Changing a minibinder against a Lachnospiraceae triosephosphate isomerase

The target was triosephosphate isomerase, an enzyme of glycolysis, from Lachnospiraceae, and the starting design was a helical minibinder of 85 residues. All structures and binding effects described here came from computation, and none was measured.

Target sequence: MERRLEPEGKKEYIVAANWKMNMSAKEIKAFLKEICDTDVPEYLHIIIFPPFPYLPYAQEMLRYEAVAYGAQDVAEQDKGAYTGEISAAMLADCGCSYTLAGHSERRAYYGETSDVVARKASKALEYEIVPVICIGETLEERRSGAYKEVLKGQIEEAAKVCKERLAQCIIAYEPVWAIGTGVIPTIKEIGETHRYIHDVLASECNNAGGRFQILYGGSVNESNVKEIASVPFVDGFLAGGASLKAESFKNIIKRLSLDGCL

Starting design: MSEEERRRRRHIRYILTVLQPNRALLRESLAANFEEAERMSPEELMEELERIAPRMGEALREYLRDMGVADEEFREIVLDYVRSL

In silico complex, binder last:
């Protein structure tokens, strides 16, 4: 019996908060308390990505809560003379279930290349940490029509290293030109691009059962999230600015709730 | 069901699903052979979960111990979830 390739009937979403280099210890504790006091439906999977210094606070506060957390980065090495880097073993010690790999800001500011990103993802998998592999094209790449080749190359490099374990990764699509700018890709652009990413992933990992999860990592807020969620192959969100205030983040969650609050 | 029972059920299901690859692993193992899974004792079921996903197993054992979850309650919650896969 062939598996369905369409996202038809999908009812679950990942709602992830990438705090980036923001928040204080006091703010994180208040945010987490507020989220944990919220009755989030089981079909919405919340993931928080705090800065490294605050992972122990997340571990303590979320130990018996249905809210996952992860790191914003991970080293590709196990240990050693890599001053300032944080290993996957350290993340596992902090109870991280997830880690970002290859966030656009790291690619842009620190020169992370797709092969490095792939090795970070592979290392995380060795420690049972789910990598959220960030991919995305620049505005120039979008307008010139080169974006499909760019995205394919980013996925191919991850597949080269992770091989069949790529199916255990989450992909976050970050249209780099839309991150933090207020520029919103059209629903058509999001849909075509998420479908293309899905098709590339499926070609790299046969028989993954169409179970790849692809997050939208462009600008998202309570006003646009429901429409974007309705797009095929959008399995959730990696929110930046809208995730910094508990109220804003809860409004995104509310918009995705099936209880009919519009 | 009591409020505490709903919370335990919800959290055990969260542990089973927090790592997205675990769903596929559970589907290919326990769900694919559900009749065999149904015959497992609570400890046999726990051992199989640990074999499938060691960190999931560790989290389950910690939660069951810390919250005093009865073996049959744990087993029912897991089998209900696996049946839905």
């Amino acid at each position: 019996m062939e598996r369905r390739l369409e996202p038809e009937g999908k009812k679950e979403y990942i709602v992830a908060a990438n705090w980036k280099m923001n928040m204080s210890a006091k703010e994180i504790k208040a945010f987490l308390k507020e989220i944990c006091d919220t009755d989030v439906p089981e079909y919405l999977h919340i993931i928080i990505f705090p800065p490294f210094p605050y992972l122990p606070y997340a571990q303590e506060m979320l130990r018996y809560e249905a809210v996952a957390y992860g790191a914003q980065d991970v080293a590709e090495q196990d240990k050693g003379a890599y001053t300032g880097e944080i290993s996957a073993a350290m993340l596992a010690d902090c109870g991280c279930s997830y880690t970002l790999a290859g966030h656009s800001e790291r690619r842009a500011y620190y020169g992370e290349t797709s092969d490095v990103v792939a090795r970070k993802a592979s290392k995380a998998l060795e420690y049972e940490i789910v990598p959220v592999i960030c991919i995305g094209e620049t505005l120039e790449e979008r307008r010139s029509g080169a974006y499909k080749e760019v995205l394919k190359g980013q996925i191919e490099e991850a597949a080269k290293v992770c091989k069949e374990r790529l199916a255990q990764c989450i992909i976050a699509y970050e249209p780099v030109w839309a991150i933090g700018t207020g520029v919103i890709p059209t629903i058509k652009e999001i849909g075509e691009t998420h479908r293309y990413i899905h098709d590339v992933l499926a070609s790299e990992c046969n028989n993954a059962g169409g179970r790849f999860q692809i997050l939208y990592g462009g600008s998202v807020n309570e006003s646009n999230v429901k429409e974007i969620a309705s797009v095929p192959f959008v399995d959730g969100f990696l929110a930046g600015g809208a995730s910094l205030k508990a109220e804003s983040f809860k409004n995104i969650i509310k918009r995705l709730s099936l209880d009919g609050c519009l | 069901m009591s409020e505490e029972e709903r919370r335990r059920r919800r959290h055990i299901r969260y542990i089973l699903t927090v790592l997205q690859p675990n769903r596929a692993l559970l589907r290919e193992s326990l769900a694919a052979n559900f009749e065999e899974a149904e015959r497992m004792s609570p400890e046999e079921l726990m051992e199989e979960l640990e074999r499938i996903a060691p960190r999931m197993g560790e989290a389950l054992r910690e939660y069951l111990r810390d919250m005093g979850v009865a073996d049959e309650e744990f087993r029912e919650i897991v089998l209900d979830y696996v049946r839905s896969l």

The binder met the target with two helices. On helix 1, R10 formed a salt bridge with target D39, R13 formed one with target E42, and H11 and Y14 lay along the target's Y64 to A68 stretch. Further on, L19 and P21 rested against target V130, and R23 paired with target E12. On helix 4, P54 and R55 met target E128, while Y63 and D66 sat against target Y64. Each trial changed the binder and was compared with the incumbent, the best design up to that point.

Trial 1 made the changes R10K and E28D, and the result was about level with the incumbent by the score. R10 had held target D39 through its charge, hydrogen-bonded to the backbone of target V40 and leaned on target E42. Lysine kept only the salt bridge, which suggested that a long, positive side chain was enough here. Position 28, further along helix 1, had no lasting contact with either acid. The starting design stayed.

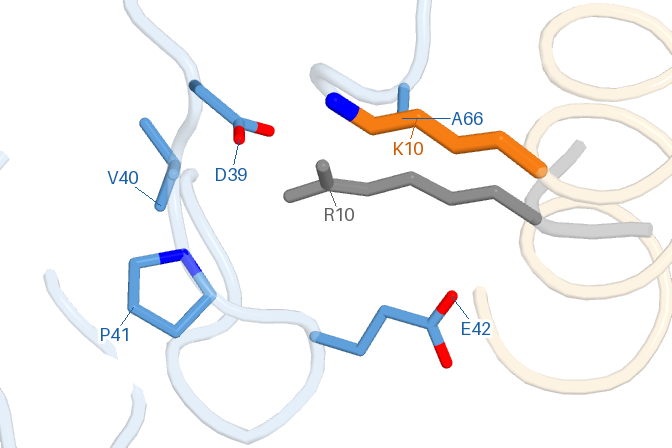
R10K is shown near target D39, V40 and E42, with the old side chain gray, the new one orange and the target's residues blue. These views use one predicted model apiece and draw its polar contacts as dashes; the description keeps to bonds found in a majority of the models.

Trial 2 combined P21A with P54R and underperformed badly in silico. Binder P21 had rested on target V130 and Q168, and P54 on target E128. The variant could not be placed reliably on the target, so there were no new contacts to read. An arginine near a glutamate might look attractive, but it is far bulkier and more flexible than proline. The pairing left open which change was responsible, and neither was kept.

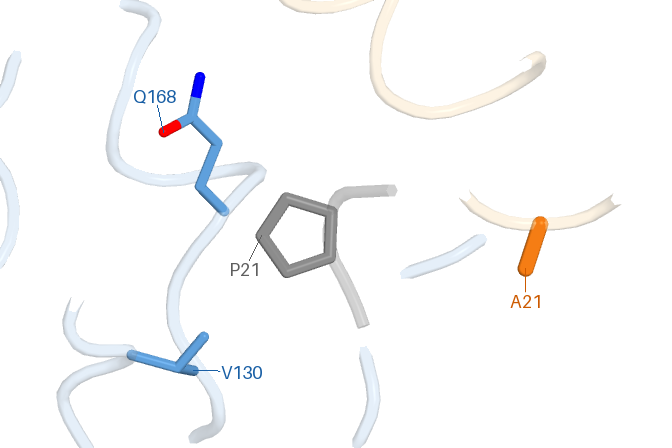
P21A is shown beside target V130 and Q168, with the variant laid onto the earlier design's pose.

In trial 3, Y14F and R55L were together predicted to be very harmful. Phenylalanine still covered target A66, V67 and A68, but without the hydroxyl it lost the hydrogen bonds to the backbone of the latter two. Leucine still touched target E128, but the hydrogen bonds that position 55 had made with the backbone of target C96 and with E128 were gone. Binder P54 also came off E128. Arginine can donate to several backbone carbonyls at once and leucine's side chain to none, a plausible cost, though the two changes were not separated.

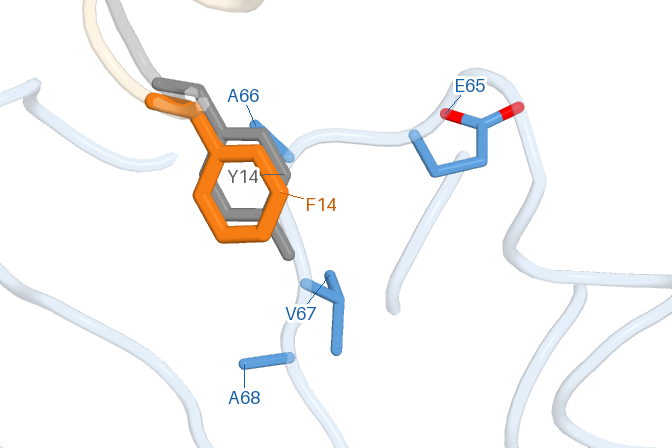
Y14F is shown against target E65, A66, V67 and A68.

Trial 4 introduced R13H and E62K, giving a design much less likely to bind, by the model. R13 had supplied the salt bridge to target E42, and histidine is shorter and mostly uncharged. Binder E62, on helix 4, had only grazed target R63 and Y64, but a lysine there would bring positive charge near that arginine. Either effect could have mattered. No dependable pose emerged to tell them apart, and the pair was dropped.

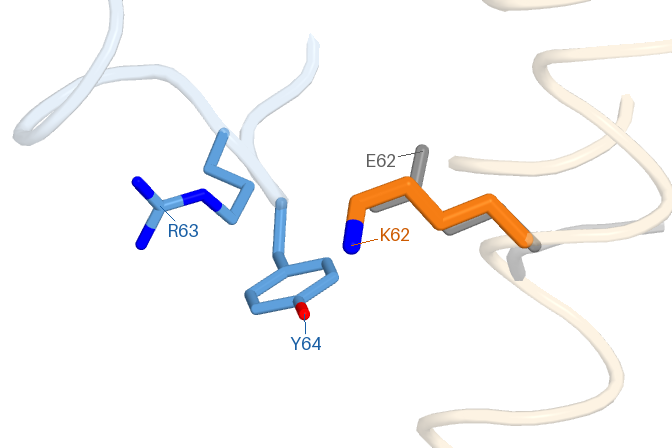
E62K is shown with target R63 and Y64.

With H11R and A53G, trial 5 was far inferior by the score. H11 had hydrogen-bonded to the backbone of target Y64. Arginine bonded to the backbone of target R63 and E65 instead, while still lying on Y64 and E65. Nearby, binder R10 and Y14 each lost a backbone hydrogen bond and L19 left target V130, although R9 gained a salt bridge with target E42. Position 53, in the loop before helix 4, only brushed target E128 before and after. The longer arginine may have unsettled helix 1, or glycine may have loosened the loop.

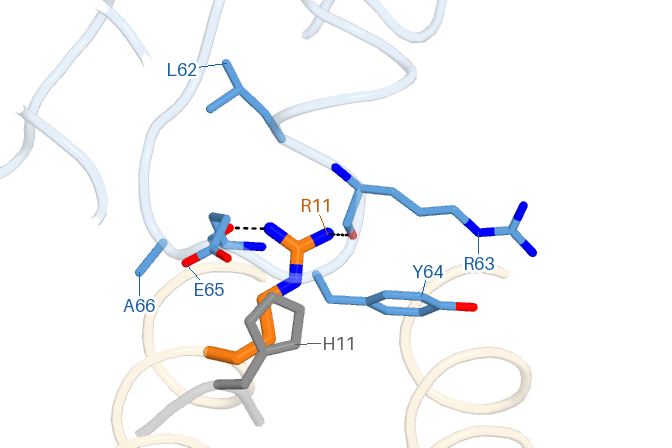
H11R is shown along the target stretch from L62 to A66.

Trial 6 tested R10I alone, and it was predicted to be strongly harmful. Isoleucine kept the contact with target E42 but could form neither the salt bridge with target D39 nor the hydrogen bond to the V40 backbone. Set beside the tolerated lysine of trial 1, this pointed to a need for reach and positive charge against this acidic loop. The starting design remained the incumbent.

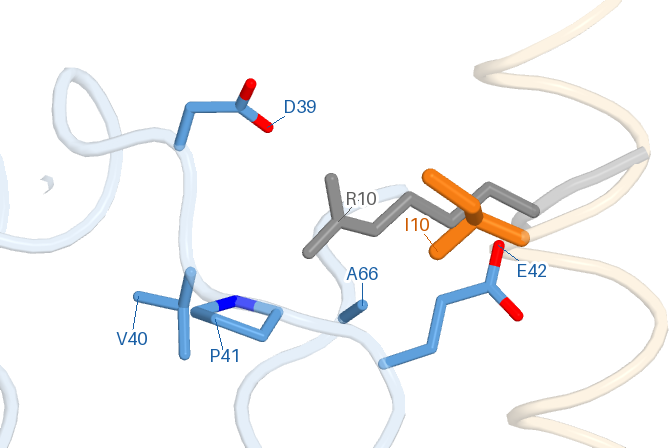
R10I is shown facing target D39, V40 and E42.

Trial 7 paired Y14F with L19F and outperformed the incumbent in silico. F14 again lay on target A66, V67 and A68 without tyrosine's hydrogen bonds. L19 had packed against target S97 and V130, whereas F19 made only glancing contact with target S97 and E128. Since both positions lost contacts, the contacts did not explain the gain. The result did show that the hydroxyl at 14 was dispensable in this setting, which shifted suspicion for trial 3 toward R55L. Both changes were carried forward.

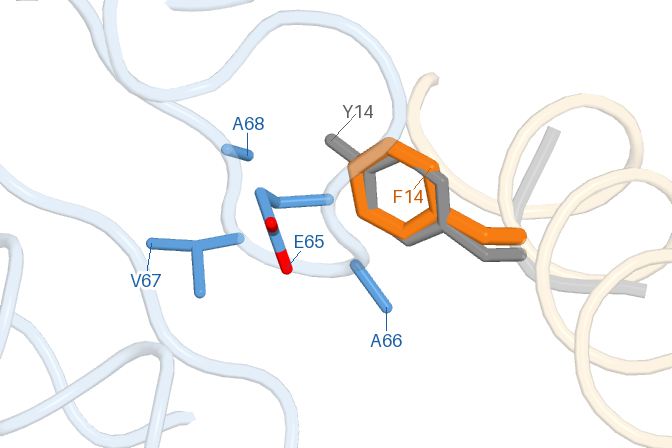
Y14F is shown next to target A66, V67 and A68.

In trial 8, Q20R and D71P were predicted to be harmless but no real help. In this incumbent, Q20 had no persistent partner. Arginine reached the target's strands, hydrogen-bonding to H45 and Q213 and lying against H45 and Y98, while binder P21 lost its contact with target V130. Position 71, on helix 5, stayed clear of the target. The extra contacts brought no net advantage, and the incumbent stood.

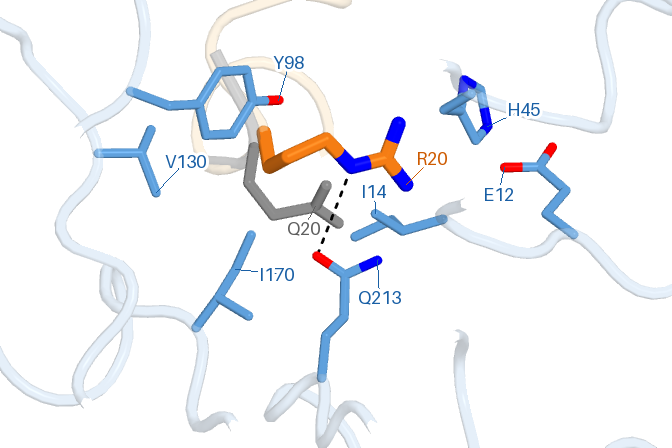
Q20R is shown among target residues including H45, Y98 and Q213.

Trial 9 changed helix 4 with P54H and M67Y, and the variant was far less likely to bind, by the model. P54 had sat against target E128 and M67 against target Y64. Both replacements were larger rings that may have crowded those contacts, but the variant had no reliable placement in which to check. This was the second time that a pair including a replacement of P54 had left the pose undefined.

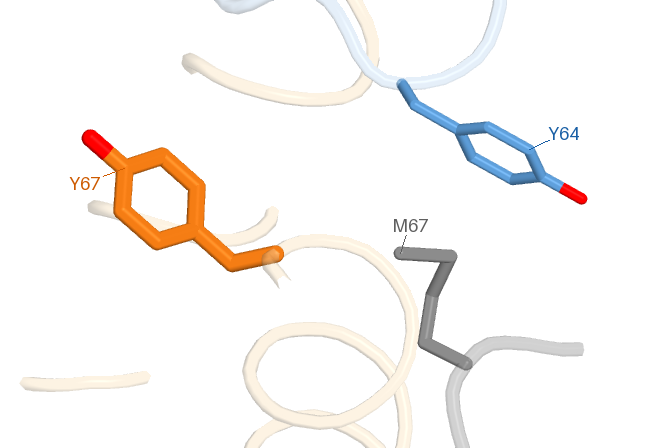
M67Y is shown beside target Y64, with the variant laid onto the earlier design's pose.

F14Y and P54R, in trial 10, underperformed by a wide margin in silico. F14 had covered target A66 to A68 and P54 had touched target E128, and once more the variant settled into no trustworthy pose. Tyrosine at 14 had been compatible with a defined interface in the starting design, so P54R was the likelier cause. The compact proline probably suited the space by E128 or the shape of helix 4, although it was never changed alone.

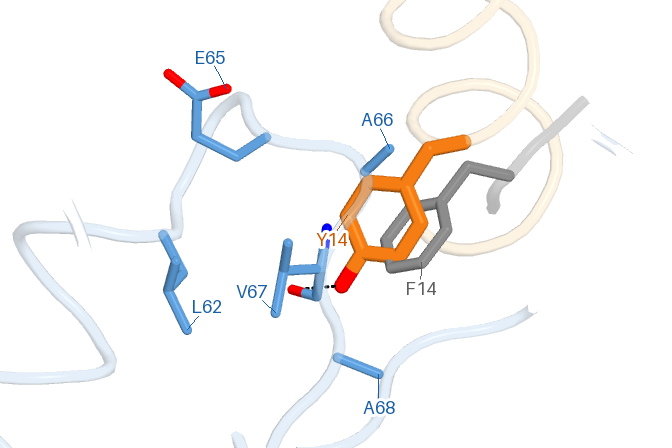
F14Y is shown with target L62 and E65 to A68.

Trial 11 made R10N and F19Y, and was inferior by the score. In this incumbent, R10 hydrogen-bonded to the backbone of target V40 and lay on target E42 and A66. The short, neutral asparagine only skimmed E42, and a new salt bridge from binder R9 to E42 evidently did not compensate. Y19 touched target S97 and E128 as lightly as F19 had. The shortened side chain at 10 was the more visible loss and agreed with trial 6, but the added hydroxyl at 19 could not be cleared.

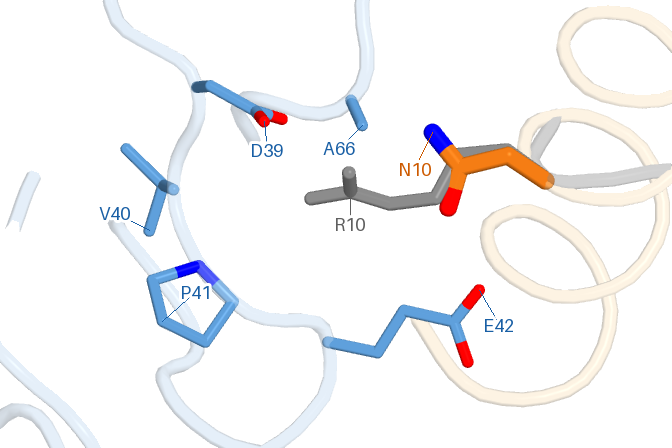
R10N is shown near target D39, V40, E42 and A66.

For trial 12, the changes R13Q and F14L were predicted to do great harm. Glutamine gave up the salt bridge with target E42 and found no stable substitute. Leucine still touched target A66 and V67 but no longer reached A68, as the aromatic ring had. Helix 1 thus lost a charge pair and some surface coverage at adjacent positions, and either could have accounted for the decline. Neither change was kept.

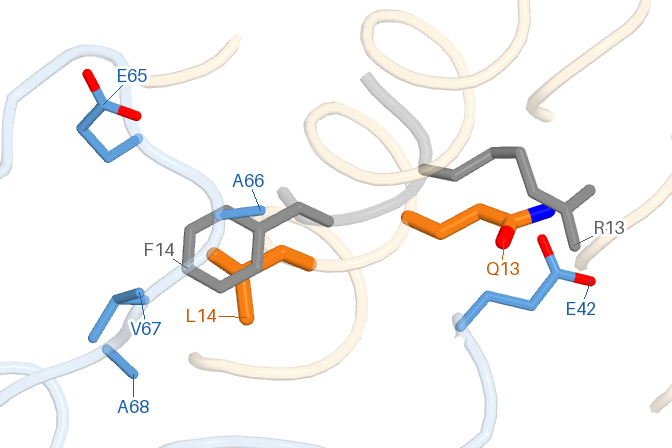
F14L and R13Q are shown with target E42 and E65 to A68.

Trial 13 combined F14Y with A70P and was superior by the score. Tyrosine kept the packing on target A66, V67 and A68 and restored a hydrogen bond to the V67 backbone. Position 70, in the loop after helix 4, made no sustained contact as either residue, though proline may have stiffened that loop. Further along helix 1, P21 gained contact with target I170, the N22 backbone hydrogen-bonded to target Q213, and R27 came close to the like-charged target R211. The credit could not be divided. This became the incumbent, differing from the start by L19F and A70P.

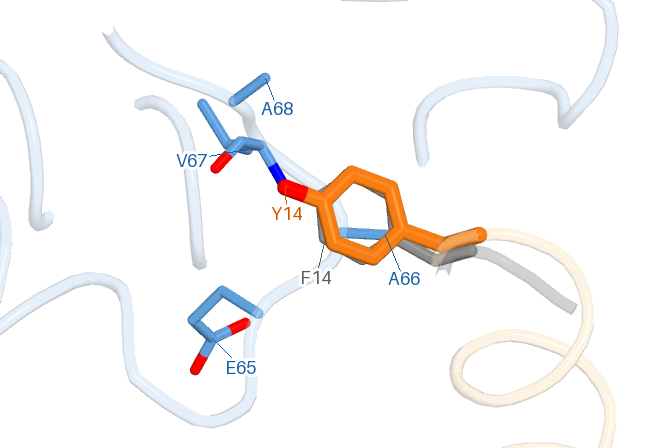
F14Y is shown against target E65, A66, V67 and A68.

The single change of trial 14, S29Q, left the design less likely to bind, by the model. Neither serine nor glutamine at this helix 1 position held any contact with the target. Binder R27 drew away from target R211, losing some packing but also an unfavorable meeting of positive charges. The contacts gave no clear explanation, and S29 was retained.

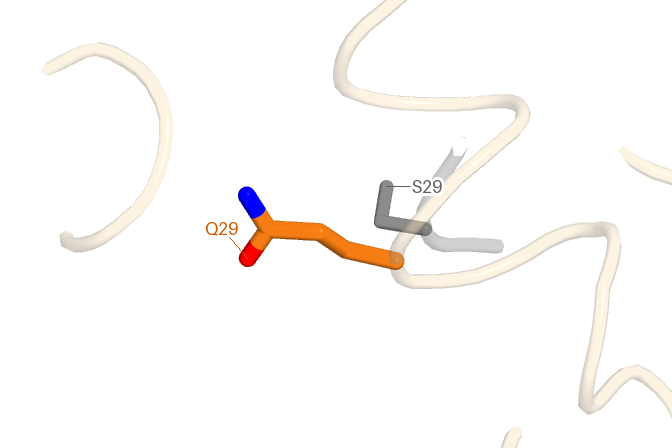
S29Q is shown with no target residue close enough to be drawn.

Trial 15, with Q20R and E36R, underperformed in silico. Where Q20 had lacked a regular partner, R20 hydrogen-bonded to and lay against target Q213. Position 36, on helix 2, remained away from the interface. Contacts around position 20 were traded: F19 gained target E128 and V130, and P21 moved from target I170 to Q168, while V18 left target Y98 and N22 lost a hydrogen bond to the backbone of target A167. Arginine may have displaced its neighbors, though the charge reversal at 36 could also have contributed.

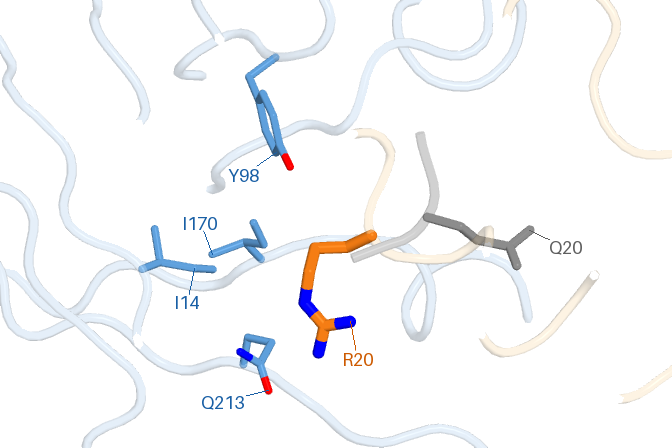
Q20R is shown with target I14, Y98, I170 and Q213.

Q20R and L64V, in trial 16, were far inferior by the score. R20 again hydrogen-bonded to target Q213, but the binder shifted. R10 gained a salt bridge with target D39 and F19 met target E128 and I129, while V18 lost target Y98 and P21 lost target V130 and I170. Binder position 64, on helix 4, had no firm target contact either way. Valine is smaller than leucine and less suited to a helix, so it may have disturbed the binder's own packing. Because Q20R had been tolerated in trial 8, arginine alone was not an evident explanation.

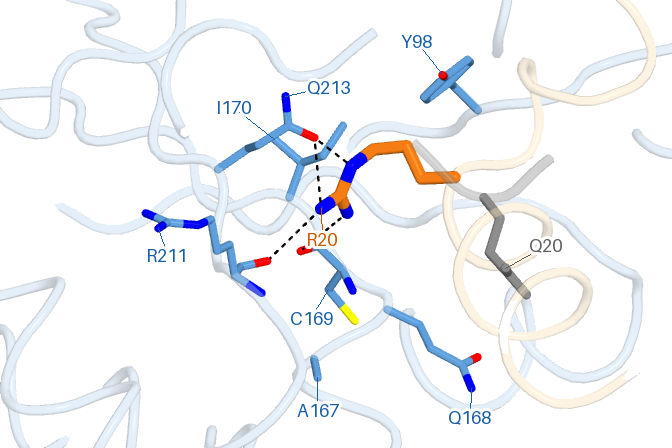
Q20R is shown near target Y98, I170, R211 and Q213.

Trial 17 made P21A alone, and it was predicted to be helpful. P21 had rested on target V130 and I170. A21 instead lay against target Y98 and hydrogen-bonded to it through the backbone, and the binder took up a shifted pose. R9 paired with target D39 and Y14 moved onto target Y64 and E65, while R10 released target V40 and E42 and H11 left Y64. Proline lacks an amide hydrogen and tends to bend a helix, so alanine may have let helix 1 lie differently along the target. The change was kept, and the outcome further implicated P54R in trial 2, although the background had since changed.

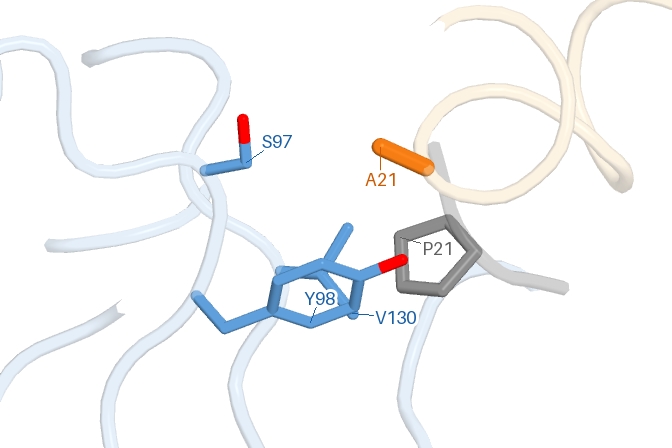
P21A is shown with target S97, Y98 and V130, with the old binder laid onto the new pose.

That design was the best overall. It carried L19F, P21A and A70P, had a confidently modelled interface, and was far superior to the start by the score.

Final design: MSEEERRRRRHIRYILTVFQANRALLRESLAANFEEAERMSPEELMEELERIAPRMGEALREYLRDMGVPDEEFREIVLDYVRSL

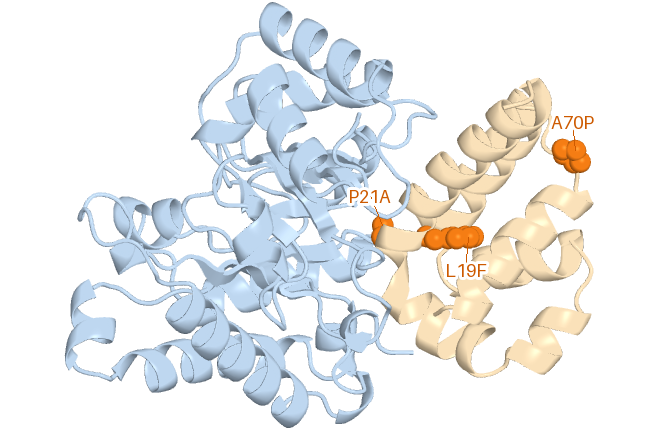
The whole final complex is shown with the target pale blue, the binder pale orange and the side chains that differ from the start as orange spheres.

For this target, the predictions favored long, positive side chains facing the acidic D39 to E42 loop. Binder R10 and R13 served there at first, and R9 and R13 in the final pose. They also favored an aromatic residue at binder position 14, with tyrosine and phenylalanine both workable, and alanine over proline at 21, next to target Y98. In the final model, the rest of helix 1 added T17 on target A66 and A68, Q20 at target H45 and Q213, R23 with target E12, and A24 and L25 on target Q168.

On helix 4, the predictions favored keeping P54 and R55, with the arginine bonding to the backbone of target C96, Y127 and E128. The acidic binder residues E62 and D66 paired with target R63 and, together with Y63 and M67, surrounded target Y64. Much of this evidence came from paired changes, and the lessons at position 10 came from the earlier pose. Within those limits, the predictions argued against neutral replacements for the arginines at 10, 13 and 55, larger residues at 54, and positive charge at 62. They gave no reason to lengthen position 20 for extra contacts, or to assume that positions off the interface were free to change.